A site that mixes exposed hydrocarbon with open backbone poses a double problem: a binder must cover the nonpolar side chains without stranding the polar groups between them. On the chemotaxis protein CheW from Thiofilum, helices, loops and strands form such a surface, approached here by a nanobody (VHH).

Target sequence: MSVETASANVVSSTTPLTQFYYQVGTHALLLEPDTLAEVLMQVSHSPLPFPPNWCKGLVAVRGDFYPLVDMHYILYGQTSTLQNPKLLWLKPAHSSAIVITCDSYPKALKFDNSPTPSTHDAPLPSWIHGVIHYNDKTLLLADHQTLIQRLMQATHL

Starting binder: QVQLVESGGGSVQAGGSLRLSCAASGKTSDIFAMGWFRQAPGKEREGVAALNSFGFNTYYADSVKGRFTVSLDNAKNTVYLQMNSLKPEDTALYYCAASTTAGAEWFYRGTPDYWGQGTQVTVSA

Folding the sequences together gives this model.
């Protein structure tokens, strides 16, 4: 299995910031700097009996099993119909890891200028704490620790 | 165990506005979605408006689109229903509801996991 780790930390105001985002449908989600992310290549998932509606099964990563979270279900309330979703292993600093589905491989952004805060027309979900604009992109500021905590507390996994 | 407490009901003349509030307490980590149903005398309970606490999907009955707006304060676990341009046909007992699933089925089938006690809205001609 070919694995590539992506992590971005804020250093100082004199150093350009590089962070990563991933796409789910029409929304781009910015990874927080202290969350580890790995693209999973050629990985299959095992079914679960009676899974939560958001869970597509389990994915084995280096001998451990992780729930596969259907991010289209999370954001849009509909099970994903993507034929070749990309799988992203996510590990926030202070929580367990999960694997998510997303539409494309994560992309890097270099913040050469400060992004501007923005507003969202609809209320933000509890695990998204803001919106920014950078160049022509609108980015949702994700809190994956909160997402994982809420999903694990709501289910018996 | 989740408790839902509604407030903001009352009487208003046609064309007026009301804002309903519903605070959730207890094991609120189980809640994926919150919303509002209503039941007029002699009619079945129907979904009015709902939204997902994890994502961006919202739902509205066709009869209230453009007049009612559902919103959520995640910090307070409180869902609101802003009702504008009220009509006598909007007279009903309004129920707060919460679901442990994110899909639309609980809203359209009327099968949320938790119900409030209801608050009366009366719209006079």
């Amino acid at each position: 299995m070919s694995v590539e780790t992506a992590s971005a930390n804020v250093v100082s105001s004199t150093t350009p910031l590089t962070q990563f985002y991933y796409q789910v449908g029409t929304h781009a989600l910015l990874l927080e700097p202290d969350t580890l992310a790995e693209v999973l290549m050629q990985v299959s998932h095992s079914p679960l009996p009676f899974p939560p509606n958001w869970c597509k099964g389990l994915v084995a990563v280096r001998g451990d099993f992780y729930p596969l979270v259907d991010m289209h279900y999370i954001l849009y309330g509909q099970t994903s119909t993507l034929q070749n979703p990309k799988l992203l292993w996510l590990k926030p600093a202070h929580s367990s890891a999960i694997v998510i589905t997303c539409d494309s491989y994560p992309k890097a952004l270099k913040f050469d200028n400060s992004p501007t805060p923005s507003t969202h027309d609809a209320p933000l979900p509890s695990w998204i704490h803001g919106v920014i604009h950078y160049n022509d992109k609108t980015l949702l500021l994700a809190d994956h620790q909160t997402l994982i905590q809420r999903l694990m507390q709501a289910t018996h996994l | 165990q989740v408790q839902l407490v509604e407030s903001g009901g009352g009487s208003v003349q046609a064309g007026g506005s009301l804002r309903l509030s519903c605070a959730a307490s207890g094991k609120t980590s189980d809640i994926f979605a919150m919303g509002w149903f209503r039941q007029a005398p002699g009619k079945e309970r129907e979904g009015v408006a709902a939204l997902n606490s994890f994502g961006f999907n919202t739902y509205y009955a066709d009869s209230v689109k453009g007049r009612f707006t559902v919103s959520l304060d995640n910090a307070k676990n409180t869902v609101y229903l802003q009702m504008n341009s009220l009509k006598p046909e909007d007279t009903a007992l309004y129920y707060c509801a919460a679901s442990t699933t994110a899909g639309a089925e609980w809203f359209y089938r009327g099968t949320p996991d938790y119900w409030g006690q209801g608050t009366q809205v009366t719209v006079s001609a």

All structures and outcomes here come from computed predictions, not from measurements. Numbering is sequential along each chain rather than by antibody convention. Each candidate edits the baseline, the best binder so far.

## Candidate 1

The edits are p.Phe54Leu in CDR2 and p.Thr101Asp in CDR3. Phe54 rests against target Leu147, Arg150 and Leu151, while Thr101 grazes target Asn53 and Tyr73. Together they seem to enhance predicted affinity and enter the baseline.

Leu54 lies against target Ile74, Trp127 and Arg150, keeping a backbone hydrogen bond to Trp127. Asp101 hydrogen-bonds to target Asn53 and Tyr73. Better nonpolar fit, the carboxylate's bonds, or both may be responsible.

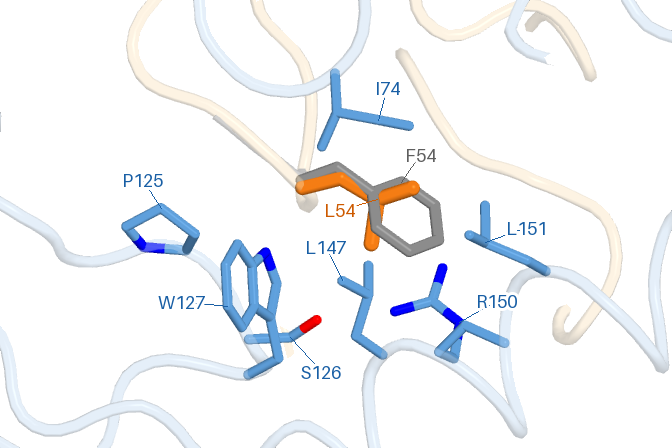
The p.Phe54Leu edit near target Ile74, Trp127 and Arg150, with the old side chain gray, the new orange and target residues blue. Dashes in these pictures mark polar contacts in a single prediction; some don't hold up in repeat predictions, and the text doesn't count them.

## Candidate 2

In CDR2, p.Asn52Leu replaces an amide that brushes target Ile74. It is predicted to make a poorer binder than the baseline and is dropped.

Leu52 only skims target residues 74–77, and binder Ser53 loses its hydrogen bonds to target Ser126 and Arg150. Leucine may disturb the loop while adding little packing.

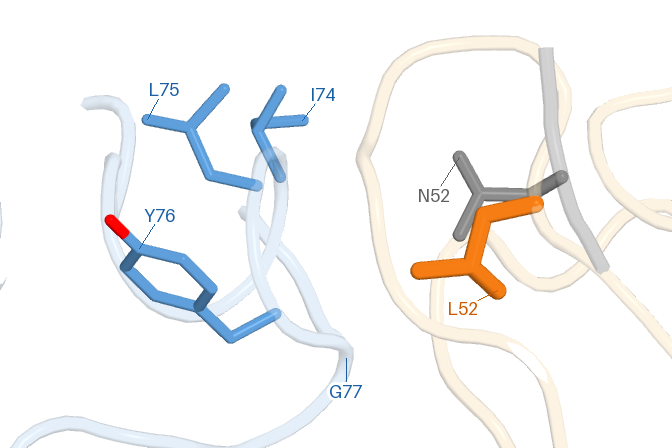
The p.Asn52Leu edit beside target Ile74 through Gly77.

## Candidate 3

The edit p.Gly55Phe adds a ring where CDR2 lightly meets target Ile74, Leu75 and Pro125. Against the baseline, this variant loses heavily on predicted affinity.

No reliable binding mode emerges. The loop may need glycine's small size or unusual backbone angles.

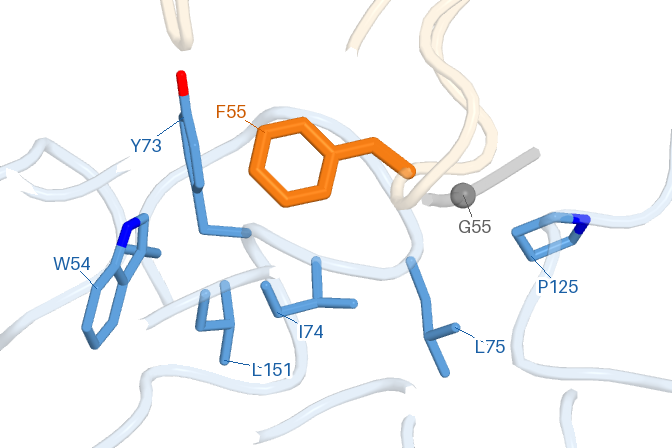
The p.Gly55Phe edit near target Ile74, Leu75 and Pro125.

## Candidate 4

Here p.Phe32Arg in CDR1 accompanies p.Tyr59Gly in CDR2. Phe32 contacts target Arg150, Leu151 and Ala154, while Tyr59 skirts target Tyr76 and Gly77. The pair seems to diminish predicted affinity sharply and is discarded.

The binder cannot be placed with confidence. A positive charge near target Leu151 and Arg150 could be costly, as could a loop loosened by glycine.

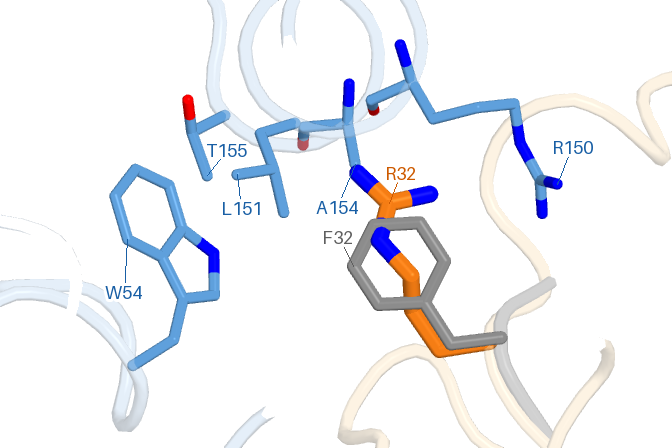
The p.Phe32Arg edit, overlaid on the baseline pose, near target Arg150 and Leu151.

## Candidate 5

This candidate combines p.Ile31Thr in CDR1 with p.Phe56Pro in CDR2. The Ile31 backbone bonds to target Arg150. Phe56 sits among target His27, Leu75, Pro125 and Leu140, pairing backbones with Leu75. The result is predicted to bind less well than the baseline, which stands.

Thr31 keeps its bond, but Pro56 loses the Leu140 contact and the backbone pairing. Proline lacks both an aromatic ring and an amide hydrogen, making it the likelier cause.

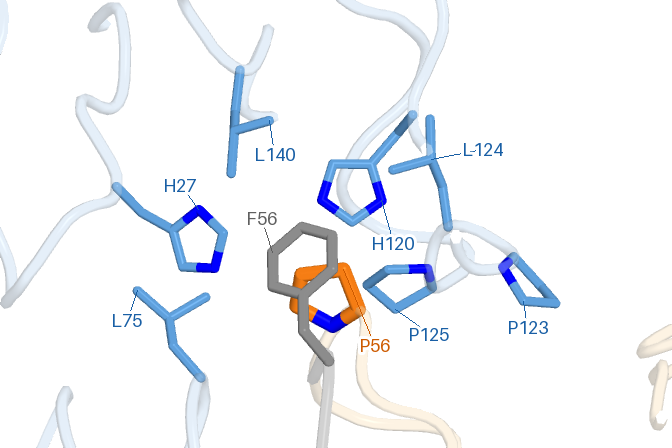
The p.Phe56Pro edit among target His27, Leu75, Pro125 and Leu140.

## Candidate 6

The edits are p.Asp30Asn in CDR1 and p.Gly55Asp. Asp30 lightly touches target Gln153 and Ala154, as Gly55 does target Ile74, Leu75 and Pro125. The variant loses to the baseline by a wide margin on computed affinity.

Its placement is uncertain. Two very different replacements for Gly55 now share this result, suggesting a need for glycine, although Asn30 may contribute.

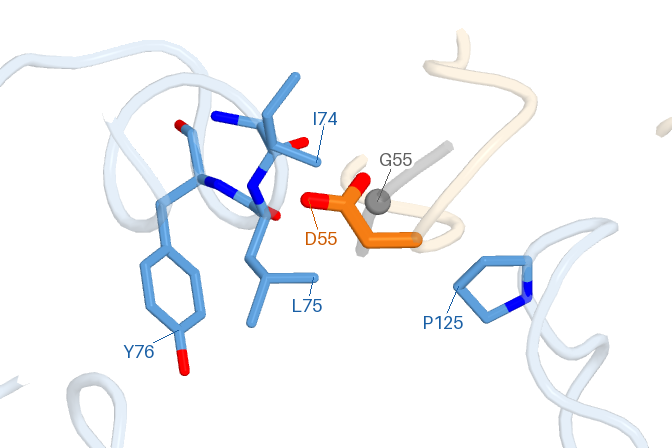
The p.Gly55Asp edit, overlaid on the baseline pose, near target Leu75 and Pro125.

## Candidate 7

Next, p.Phe32Trp enlarges the ring against target Arg150, Leu151 and Ala154, and p.Asp101Tyr replaces the partner of target Asn53 and Tyr73. These edits seem to diminish modelled affinity greatly and are not kept.

Trp32 meets target Trp54, Ile74 and Leu151, while Tyr101 makes neither of aspartate's hydrogen bonds. Binder Ala104 also loses its backbone bond to target Gly77. Added bulk apparently cannot replace these polar links.

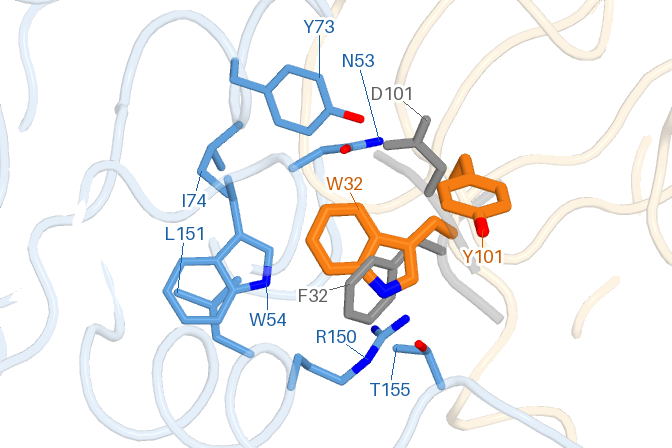
The p.Phe32Trp and p.Asp101Tyr edits near target Asn53, Trp54, Tyr73 and Leu151.

## Candidate 8

The same two residues, with the same baseline contacts, receive p.Phe32Tyr and p.Asp101Leu. The pair is predicted to leave a weaker binder, so the baseline holds.

Tyr32 retains its packing and bonds to the backbone of target Arg150 and Leu151, but Leu101 merely grazes target Asn53. Losing Asp101 is a plausible cost shared with candidate 7, though neither isolates it.

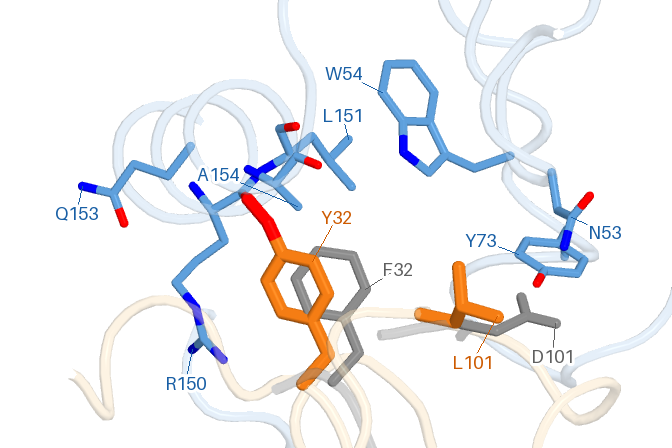
The p.Phe32Tyr and p.Asp101Leu edits near target Asn53, Tyr73, Arg150 and Leu151.

## Candidate 9

Here p.Ser29Phe in CDR1 joins p.Ala104Arg in CDR3. Ser29 brushes target Arg150 and Gln153, and Ala104 pairs backbones with target Gly77. The variant wins on predicted affinity and becomes the baseline.

Phe29 lies against target Gln153, while Arg104 keeps the backbone pairing and adds a hydrogen bond to target Gln78. Either longer side chain may help by extending the interface.

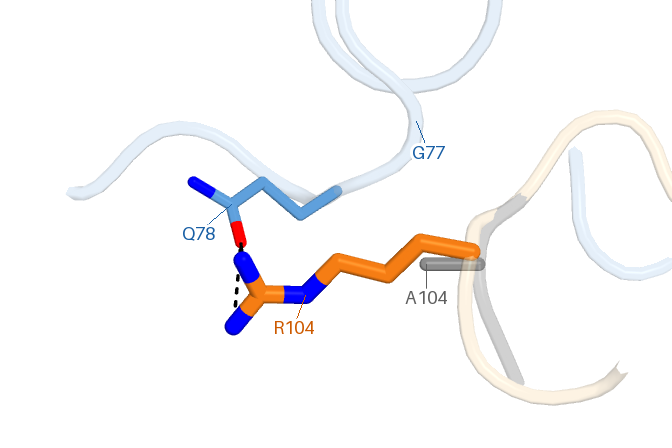
The p.Ala104Arg edit beside target Gly77 and Gln78.

## Candidate 10

The edits p.Phe29Trp and, in CDR3, p.Ala102Asp alter residues resting on target Gln153 and Tyr73, respectively. They seem to diminish predicted affinity severely and are dropped.

Trp29 keeps its contact and gains a backbone bond to target Arg150. Asp102 presses against target Trp54 and Tyr73, where stripping water from a carboxylate may be expensive.

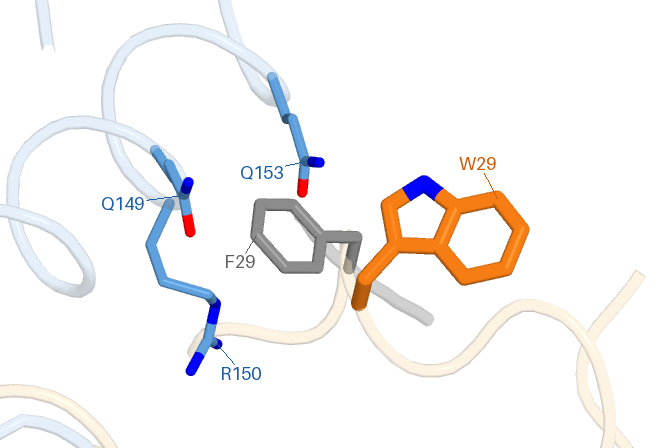
The p.Phe29Trp edit near target Gln149, Arg150 and Gln153.

## Candidate 11

The edit p.Asn52Leu recurs on the current baseline, where Asn52 still just reaches target Ile74. It is predicted to make a far poorer binder and is discarded.

No dependable pose results. Both tests of this edit alone suggest that the position suits a polar amide better than leucine.

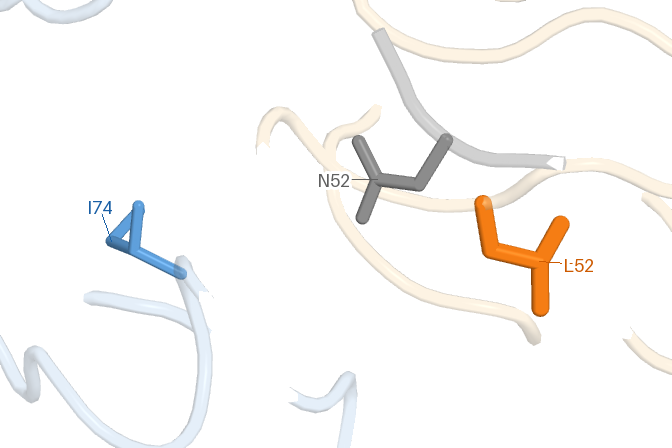
The p.Asn52Leu edit beside target Ile74.

## Candidate 12

In CDR2, p.Ser53Val replaces a residue hydrogen-bonded to target Ser126 and Arg150. Against the baseline, the variant wins on computed affinity and is carried forward.

Val53 loses those bonds and makes only glancing contacts. Elsewhere, binder Thr28 bonds to target Arg150, binder Asn52 bonds to the backbone of target Ile74, and binder Phe32 reaches target Trp54, though other packing is lost. Branched valine may reseat the loop, but the contacts give no clear explanation.

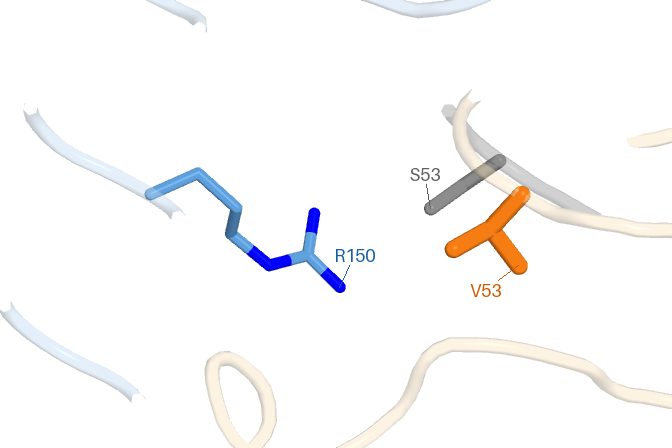
The p.Ser53Val edit beside target Arg150.

## Candidate 13

This candidate pairs p.Phe29Pro with p.Gly103Ser in CDR3. Phe29 now covers target Gln153 and Ala154 and bonds through its backbone to Arg150, while Gly103 skims target Tyr73 and Gly77. The edits seem to leave predicted affinity intact and are not adopted.

Pro29 loses only the Ala154 contact, and Ser103 remains marginal, suggesting that position 29 does not require an aromatic ring.

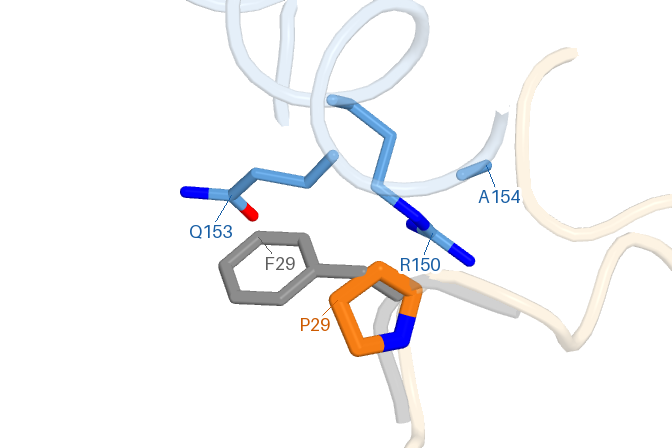
The p.Phe29Pro edit near target Arg150, Gln153 and Ala154.

## Candidate 14

The edit p.Phe29Gln removes that same ring, while p.Ala102Tyr enlarges a residue that touches target Tyr73 and bonds to it through the backbone. The pair is predicted to weaken binding, and the baseline stays.

Gln29 loses target Ala154. Tyr102 gains bonds to target Asn53 and Ile74, but binder Phe32 leaves target Trp54 and Leu151, perhaps displaced by the new ring.

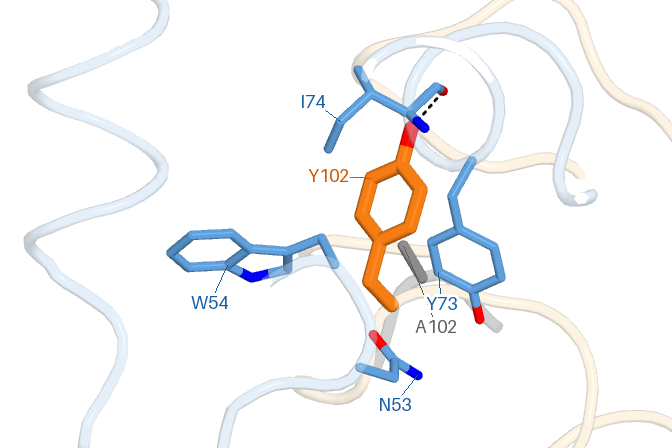
The p.Ala102Tyr edit near target Trp54, Tyr73 and Ile74, with the old binder overlaid on the new pose.

## Candidate 15

Here p.Leu54Gln changes a residue lying on target Trp127 and Arg150, and p.Ala102Phe replaces the methyl against target Tyr73. The variant loses heavily to the baseline on predicted affinity.

Gln54 keeps its backbone bond but no longer packs against Trp127. Phe102 spreads across target Trp54, Tyr73, Ile74 and Leu151, while binder Phe32 loses Trp54. Polarity at 54 and crowding at 102 may both contribute.

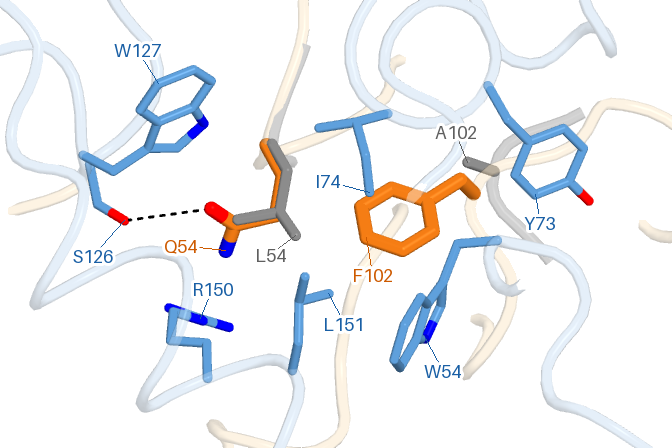
The p.Leu54Gln and p.Ala102Phe edits near target Trp54, Tyr73, Trp127 and Arg150.

## Candidate 16

The edits p.Tyr59Asn and p.Gly103Asn affect residues in faint contact, the first with target Tyr76 and the second with target Tyr73 and Gly77. They seem to leave predicted affinity about unchanged and are not retained.

Asn59 has no stable partner, while Asn103 bonds to the backbone of target Gly77. These bonds may simply replace bonds to water.

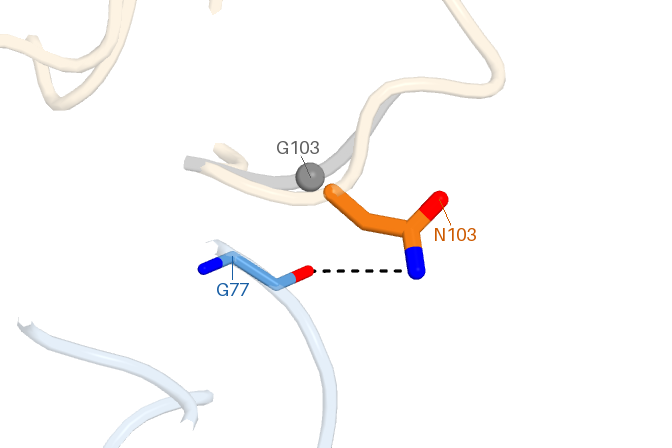
The p.Gly103Asn edit beside target Gly77.

## What the predictions favor

The best design is candidate 12, carrying p.Ser29Phe, p.Ser53Val, p.Phe54Leu, p.Thr101Asp and p.Ala104Arg. It is predicted to bind far better than the start, with a confidently modelled interface.

Final binder: QVQLVESGGGSVQAGGSLRLSCAASGKTFDIFAMGWFRQAPGKEREGVAALNVLGFNTYYADSVKGRFTVSLDNAKNTVYLQMNSLKPEDTALYYCAASTDAGREWFYRGTPDYWGQGTQVTVSA

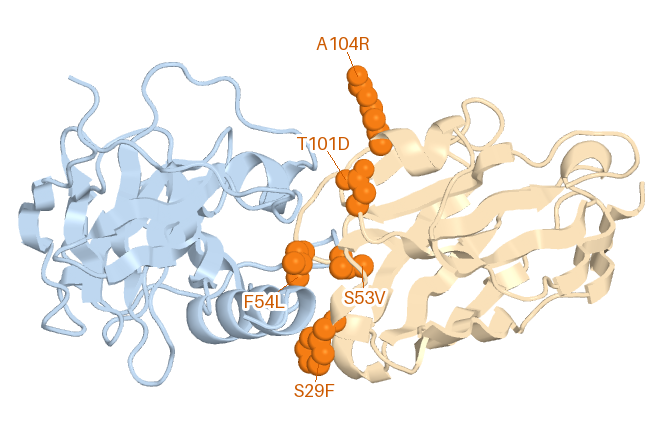
The final complex, with the target pale blue, the binder pale orange and side chains that differ from the start as orange spheres.

The predictions favor a nonpolar center: binder Phe32 on target Trp54 and Leu151, binder Leu54 on target Trp127 and Arg150, and binder Phe56 among target His27, Leu75, Pro125 and Leu140. Hydrogen bonds surround it, from the CDR1 backbone to target Arg150, from binder Asn52, Asn57 and Asn74 to the target backbone, and from binder Asp101 to target Tyr73.

On the binder, valine is favored over serine at 53, the only gain traced to a single edit. Phe29 and Arg104 are favored as a pair, while positions 29, 59 and 103 tolerate some change. The predictions argue against leucine at 52 and against replacing Gly55. With less certainty, because the edits come in pairs, they also disfavor replacing Phe32 or Asp101, a polar residue at 54, proline at 56, and bulk or charge in place of Ala102.